Side-chain changes in a minibinder against a cupin barrel protein

The target was a Cupin 2 conserved barrel domain-containing protein from Alphaproteobacteria, possibly one domain of it: MKYLRLYADENGESHFEELEAEFDMALYAPPAPAFGVSAPVGTTRYVMVHFPAGWDSELHPAPRRQLFVMLSGRFQGETSGGAVMDLGPGDVILMEDTTGRGHAARTLGGTEVHALMVHLE

The starting design was a 92-residue minibinder: GTRRFQARANQAWGDVAEEASFRANRTLGPEGAERVYAEIQEQTRRFYALLRSVPAEGFDELLARILAVRDDPSLSPEEKLRRILAILEAAQ

Computed backbone of the complex, before any changes:
Amino acid sequence: MKYLRLYADENGESHFEELEAEFDMALYAPPAPAFGVSAPVGTTRYVMVHFPAGWDSELHPAPRRQLFVMLSGRFQGETSGGAVMDLGPGDVILMEDTTGRGHAARTLGGTEVHALMVHLE
Amino acid sequence: GTRRFQARANQAWGDVAEEASFRANRTLGPEGAERVYAEIQEQTRRFYALLRSVPAEGFDELLARILAVRDDPSLSPEEKLRRILAILEAAQ
């Protein structure tokens, strides 16, 4: 499964890179049949988030490592260097630009956005 | 290192700013809290600017002071924001 990483380099500029989740078969919830499970990642809490239509931010770093999961609407992320990524339902970003200039973001197409934010250890 | 300090300071600030904003919303309602949100936004811009200009030494001691403020149960979140800014201003 492909997803995105947003990170800061040593000069404080943010970038996107592509990640791939790999799955190993496991009996995660016996007696249910086996299914693919990725490597576990420690989390602290999750929140649902809502962005109104017309929401637009200036550059800011992520306040912590977090997984951002699009549930509905259209969203655009932008790196400090101006690279953009359009996001729709099912898209996932591992946000790790916890230093530096950070990123900007905005809702697109007059849509509002609902998302799941998972805070990581 | 510089990156570890910045990441942990950003997290501490973010936690306090979030708490201050929730408190404003709960006590004043969403419309009444808009002035407080604007104040926190300006404080956060100043925080990021100061954080980028901190000299490259003394990070462990500086971080310990920031975390002590974040974790002080006697301080309101609004006062925590002001004190963290003062710590970074003095470190310039």

The target site comprised strand residues Ala8, Asp9, Arg45, Val47 and His119 and loop residues Glu10, Glu58, His60 to Arg64, and Thr98 to Gly100. The binder's first helix supplied most of the starting contacts, with its second helix reaching target Glu58 and Pro61. All structures were computed, and the effects on binding are predictions that no experiment has checked.

(1) The first mutant combined G14Y and E18W in helix 1. Binder Gly14 had grazed target Pro63, and Glu18 had formed a salt bridge with target Arg45. The pair was predicted to boost binding and became the running best. Tyr14 hydrogen-bonded to the backbone of target Pro61 and rested against Pro63, while Trp18 lay across target Arg45, Val47 and His119. Binder Asp15 now paired with that arginine, and Asn10 gained bonds to the target backbone at Ala62 and Pro63, although Gln6 left target Thr99. The aromatic rings probably helped by burying more surface, but their separate shares were unknown.

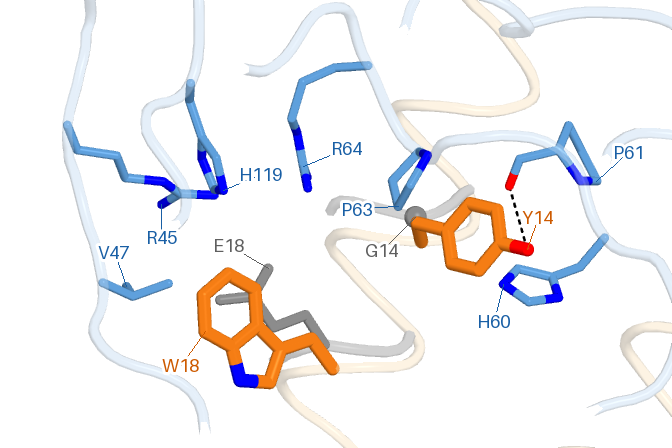
E18W and G14Y near target Arg45, Val47, Pro61, Pro63 and His119, with old side chains in gray, new ones in orange and target residues in blue. Here and below, any dashes link polar atoms that lie close in one sampled model; the text goes by what most predictions agree on, which may be fewer bonds.

(2) R3Y and Y14I replaced binder Arg3, a hydrogen-bond donor to the backbone of target Ala8, and Tyr14, which engaged target Pro61 and Pro63. This mutant was a far poorer predicted binder, and its position on the target could not be modelled reliably. Isoleucine cannot make the tyrosine's side-chain hydrogen bond, and tyrosine lacks the arginine's charge; either loss may have mattered.

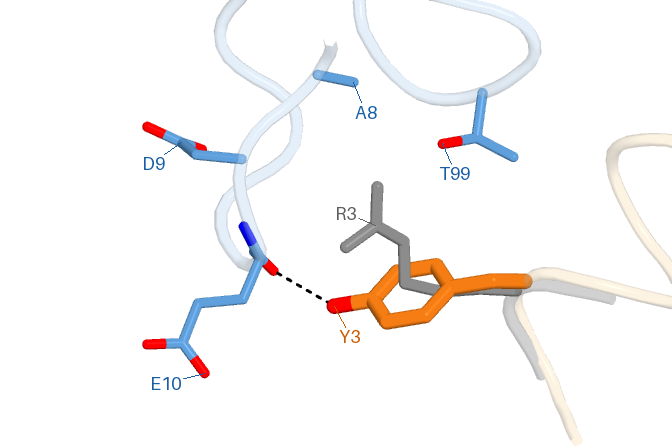
R3Y beside target Ala8, Asp9, Glu10 and Thr99.

(3) Q41R in helix 2 and L75I in a loop altered binder residues that had no consistent target contact. Predicted binding was essentially unchanged, and neither change was kept. Arg41 only brushed target Glu58, apparently too little to profit from the opposite charge, and Ile75 stayed out of the interface.

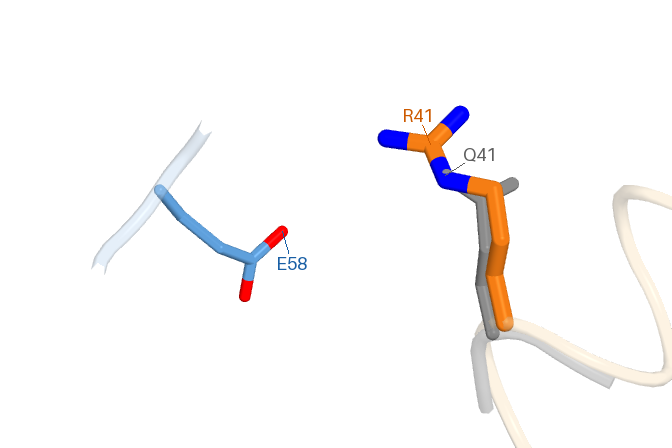
Q41R near target Glu58.

(4) N10E and Y14V affected neighboring turns of helix 1, where Asn10 bonded to the backbone of target Ala62 and Pro63, and Tyr14 met Pro61 and Pro63. Together they were predicted to destabilize the complex severely. No reliable binding arrangement emerged. Neither new side chain can donate a hydrogen bond to a backbone carbonyl, which may have left this target loop poorly held.

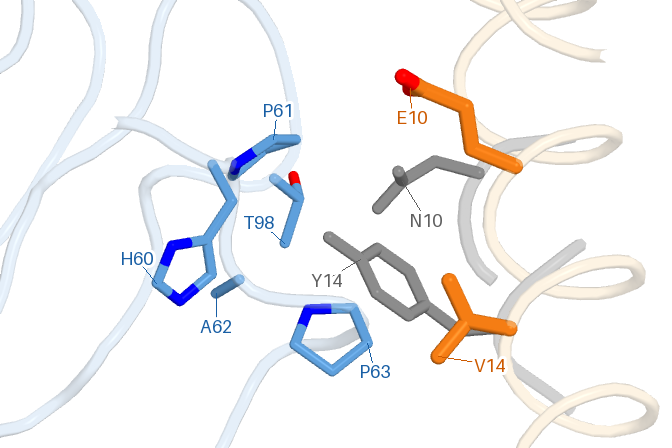
N10E and Y14V beside target Pro61, Ala62, Pro63 and Thr98.

(5) R3W and Y14L again exchanged the binder's partners for target Ala8 and for the Pro61 to Pro63 stretch. The modelled interaction got much weaker, and the binder's placement was uncertain. Hydrophobic bulk alone seemed unable to replace the arginine and tyrosine, though the damage could not be assigned to either position.

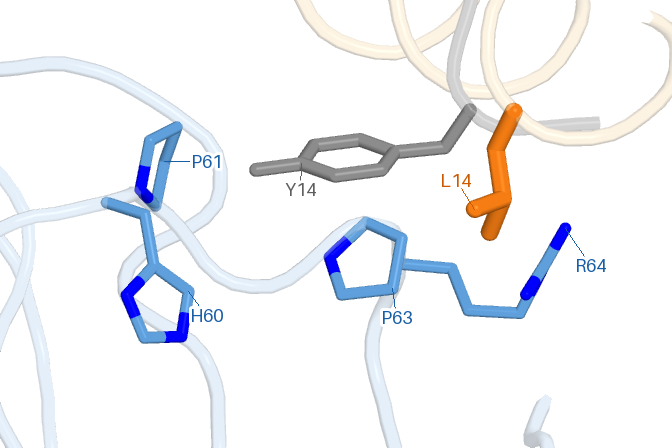
Y14L near target His60, Pro61, Pro63 and Arg64.

(6) Q11V replaced a binder glutamine lying against target Arg64, and W18Q replaced the tryptophan covering target Arg45, Val47 and His119. The combination was expected to hurt considerably. The models gave no dependable arrangement from which to read contacts. Glutamine offers much less nonpolar surface than tryptophan, and valine has no polar tip for the target loop, so both changes were plausible causes.

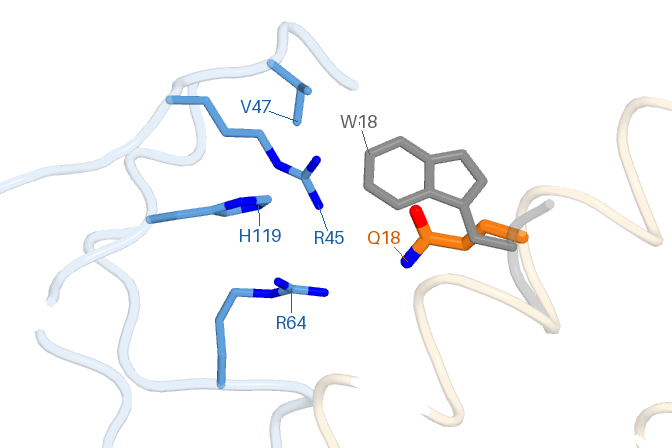
W18Q near target Arg45, Val47, Arg64 and His119.

(7) D15E lengthened the binder acid that bridged target Arg45 and Arg64, while Y48F removed the hydroxyl from the helix 2 ring touching target Pro61. This mutant was a better predicted binder and became the running best. Phe48 kept the proline contact, and Tyr14 now also leaned on Pro61, while Asn10 lost its bonds to target Ala62 and Pro63. Glu15 only skimmed Arg64 here, although later models showed it bridging both arginines. A closer fit of the rings around Pro61 might have helped, but the contacts did not settle which change was responsible.

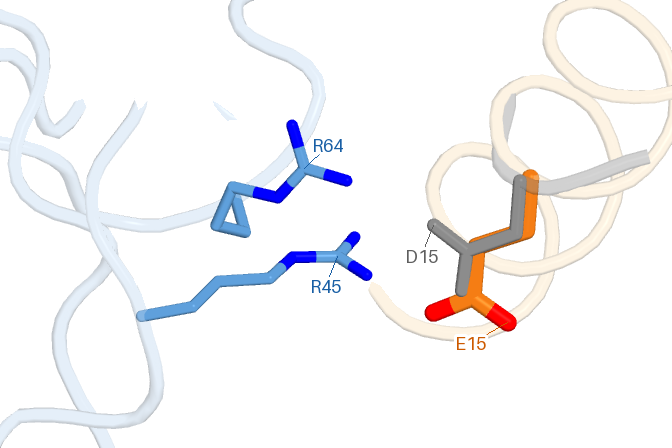
D15E beside target Arg45 and Arg64.

(8) Q11N shortened the binder side chain next to target Arg64, and V54M altered a loop residue with no regular target contact. The pair was predicted to stabilize the complex, and both changes were carried forward in the running best. Asn11 hydrogen-bonded to the backbone of target Pro63, whereas Met54 remained off the interface. The shorter amide probably suited the distance to that backbone, though an indirect contribution from methionine could not be excluded.

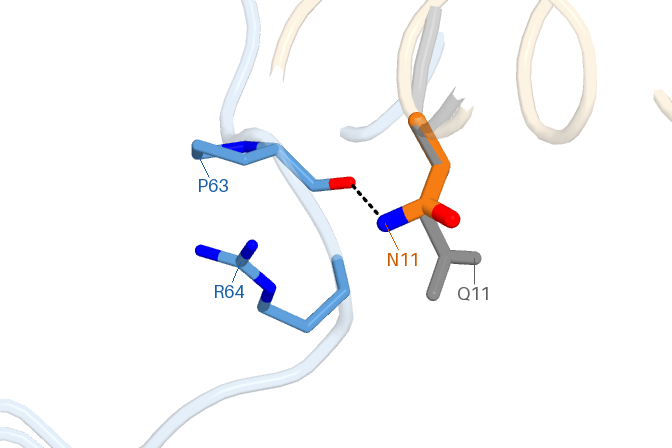
Q11N beside target Pro63 and Arg64.

(9) Y14G and E15D restored the starting residues at the binder positions holding target Pro61 and Pro63 and the Arg45 and Arg64 pair, respectively. They were predicted to diminish binding sharply. Asp15 still bridged both arginines, and Asn10 gained a bond to the target Ala62 backbone, but Gly14 made only glancing contact with Pro63 and Arg64. With the salt bridges intact, the missing ring was the likelier cause.

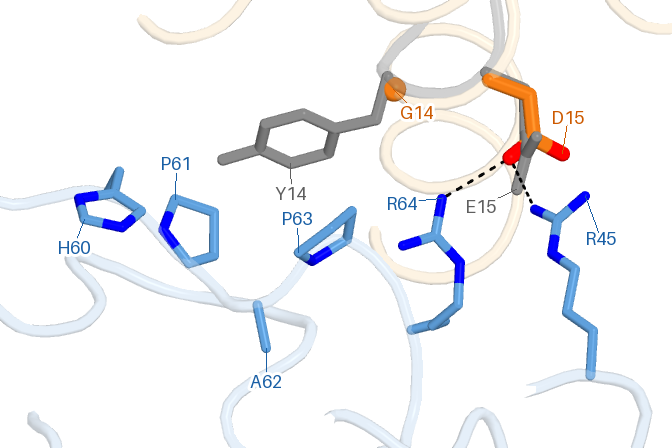
Y14G and E15D near target Arg45, Pro61, Pro63 and Arg64.

(10) V16I in helix 1 and E57R in a loop changed binder residues without lasting target contacts. The modelled interaction stayed about as strong, and the running best was retained. Neither new side chain engaged the target, which probably explained why even a charge reversal made little difference.

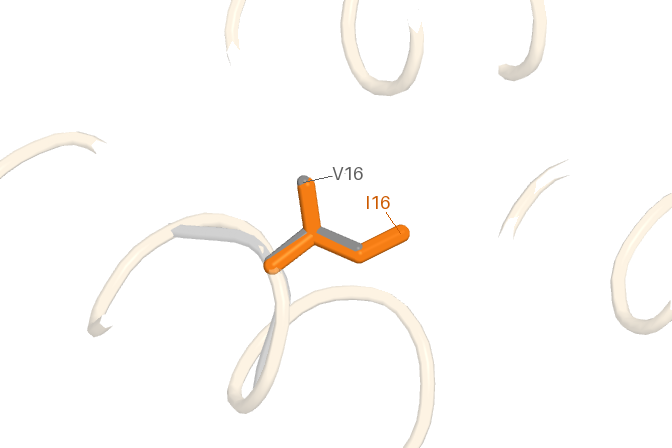
V16I, with no target residue close enough to be drawn.

(11) R3T removed the binder arginine that bonded to the target Ala8 backbone and lay against Glu10, and F48R replaced the ring on target Pro61. A much poorer predicted binder resulted. Thr3 scarcely reached target Thr99, and Arg48 bonded to the backbone of target Leu59 instead. Binder Tyr14 lost its hydrogen bond to Pro61, and Gln6 its contact with Thr99. The new polar bond apparently could not offset losses in both helices.

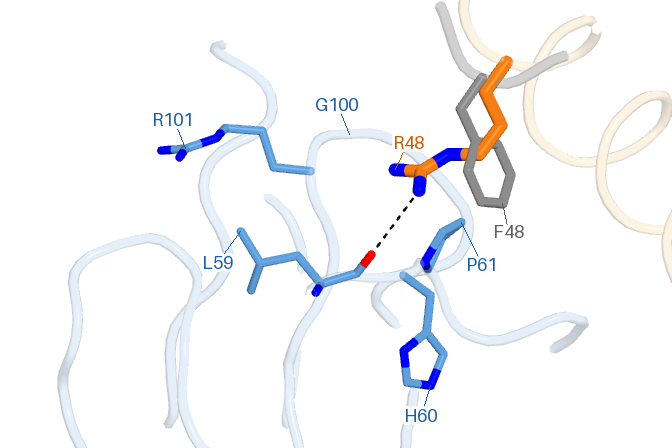
F48R near target Leu59, His60, Pro61, Gly100 and Arg101.

(12) A7N enlarged the binder alanine resting on target Thr98, while Y14G stripped away the side chain engaging target Pro61 and Pro63. The mutant was predicted to destabilize the complex greatly. Asn7 hydrogen-bonded to Thr98 and Asn10 to the target Ala62 backbone, but Gly14 hardly met Pro63. The added bonds seemed a poor exchange for the tyrosine, although Asn7 might have carried its own cost.

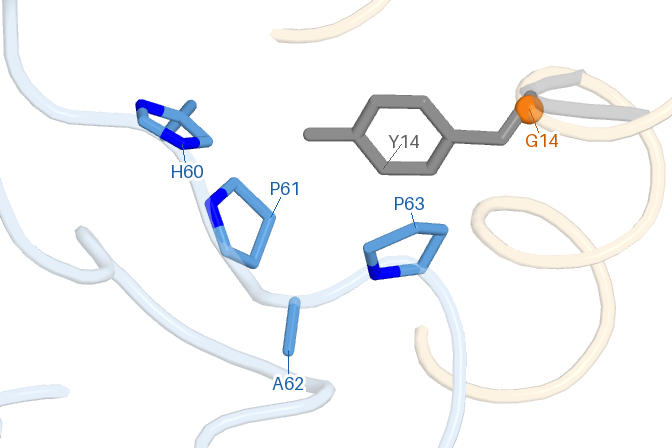
Y14G beside target His60, Pro61, Ala62 and Pro63.

(13) N11E replaced the binder amide bonded to the target Pro63 backbone, and F48Y returned a hydroxyl to the ring on target Pro61. The modelled interaction became far weaker. Glu11 lay against target Arg64 without forming a salt bridge, and the Pro63 bond was gone. Tyr48 still touched Pro61, but Tyr14 no longer rested on it, and Asn10 switched from target Thr98 to Ala62 and Pro63. This largely reversed the shifts in mutant 7, suggesting that the hydroxyl altered how helix 1 sat; the lost Asn11 bond could also have contributed.

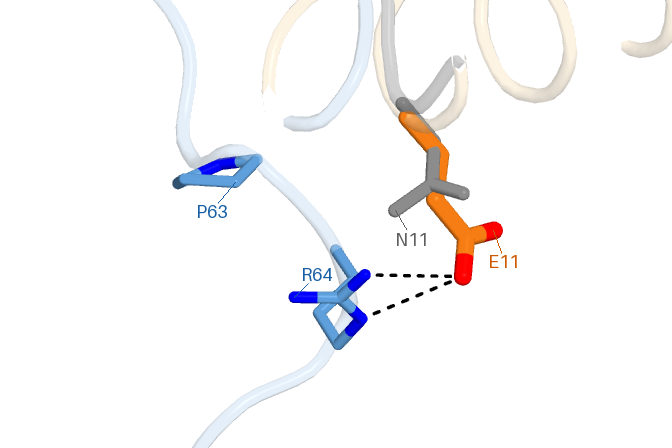
N11E beside target Pro63 and Arg64.

(14) R3T and R45K replaced two binder arginines, the first contacting target Ala8 and Glu10, the second forming a salt bridge with target Glu58. These changes were expected to hurt. Thr3 only grazed target Thr99, and Lys45 only grazed Glu58 despite keeping the positive charge. Arginine's reach and broad hydrogen-bonding head probably served these sites better.

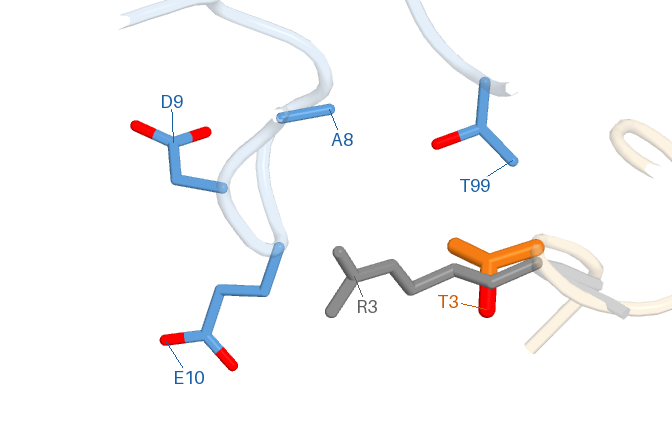
R3T near target Ala8, Asp9, Glu10 and Thr99.

(15) E15A removed the binder acid paired with target Arg45 and Arg64, and F48L made the side chain on target Pro61 aliphatic. Together they were predicted to diminish binding greatly. Ala15 had no consistent contact. Leu48 still touched Pro61, but Tyr14 lost its hold on that residue, while Asn10 gained a bond to the target Ala62 backbone. The missing salt bridges and the displaced tyrosine were both plausible reasons.

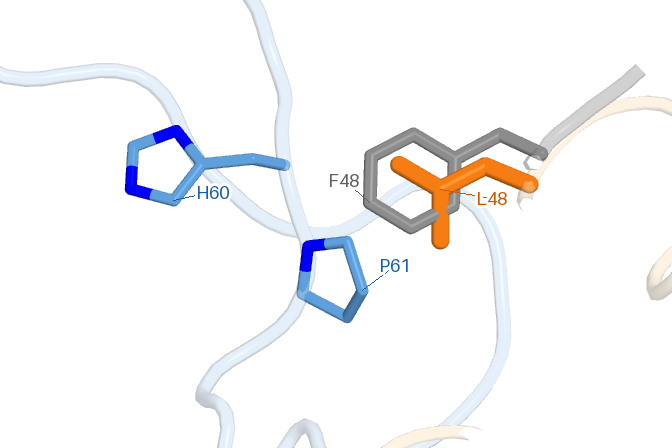
F48L beside target His60 and Pro61.

(16) A7T and Y14V put branched side chains at the binder positions touching target Thr98 and the Pro61 and Pro63 pair, respectively. This was a far poorer predicted binder. Thr7 kept the Thr98 contact and added a hydrogen bond, and Asn10 bonded to the target Ala62 backbone. Val14 met Pro63 but not Pro61, again suggesting that new bonds elsewhere could not replace tyrosine's reach.

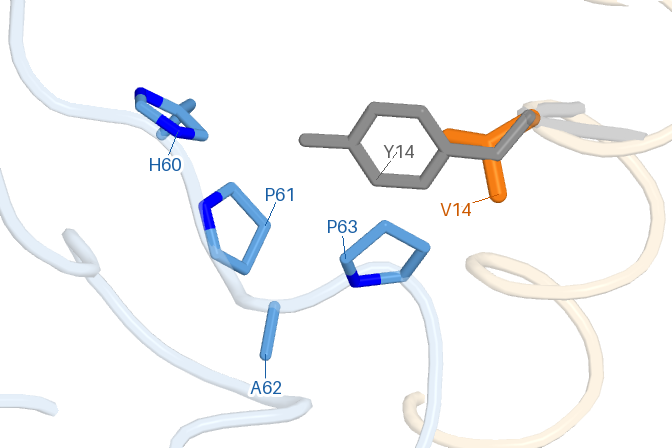
Y14V beside target His60, Pro61, Ala62 and Pro63.

(17) Q6I replaced a binder glutamine that touched target Thr99 and bonded to the Gly100 backbone, and Y14N replaced the tyrosine on target Pro61 and Pro63. The pair was predicted to destabilize the complex markedly. Ile6 kept only the Thr99 contact and Asn14 only the Pro63 contact, while Asn10 traded target Thr98 for Ala62. Isoleucine lacks a polar group and asparagine was probably too short, so the hold on both target loops seemed to loosen.

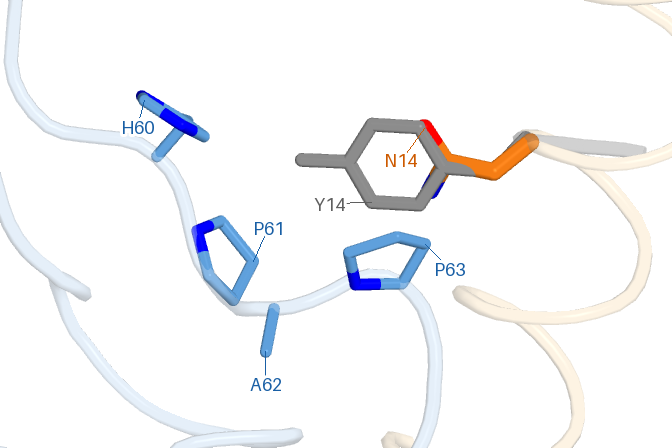
Y14N beside target His60, Pro61, Ala62 and Pro63.

The best design overall was mutant 8, which carried Q11N, G14Y, D15E, E18W, Y48F and V54M. It was a far better predicted binder than the starting design, with a confidently modelled interface: GTRRFQARANNAWYEVAWEASFRANRTLGPEGAERVYAEIQEQTRRFFALLRSMPAEGFDELLARILAVRDDPSLSPEEKLRRILAILEAAQ

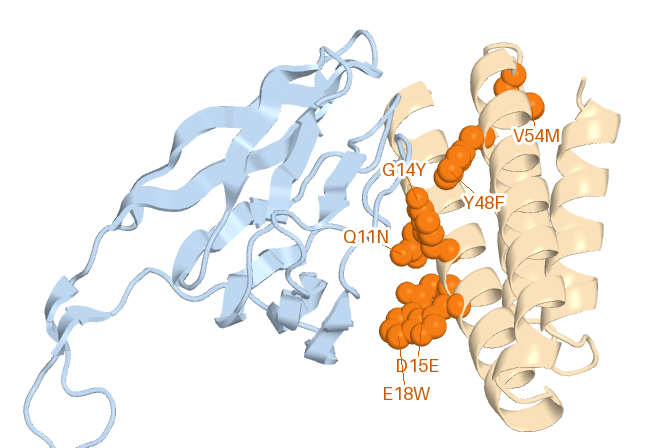
The whole final complex, with the target in pale blue, the binder in pale orange and side chains that differ from the start as orange spheres.

For this target, the predictions favored aromatic rings on the proline-rich loop: binder Tyr14 to cover target Pro61 and Pro63 and bond to the backbone, and Phe48 alongside Pro61. They also favored Trp18 over target Arg45, Val47 and His119, and an acid at binder position 15, glutamate in the best design, for target Arg45 and Arg64. Binder amides Gln6, Asn10 and Asn11 suited the target backbone at Gly100, Thr98 and Pro63, respectively, with Ala7 against Thr98. Arginine was preferred at binder positions 3 and 45, facing target Ala8 and Glu10 in one case and Glu58 in the other.

The predictions argued most consistently against smaller, nonaromatic residues at binder position 14. Mutants that replaced Arg3 or Phe48, put acids at positions 10 or 11, or removed the acid at 15 or the ring at 18 also fared poorly, while changes confined to residues outside the interface gained nothing. Because every mutant carried two changes, each single-position preference remained an inference.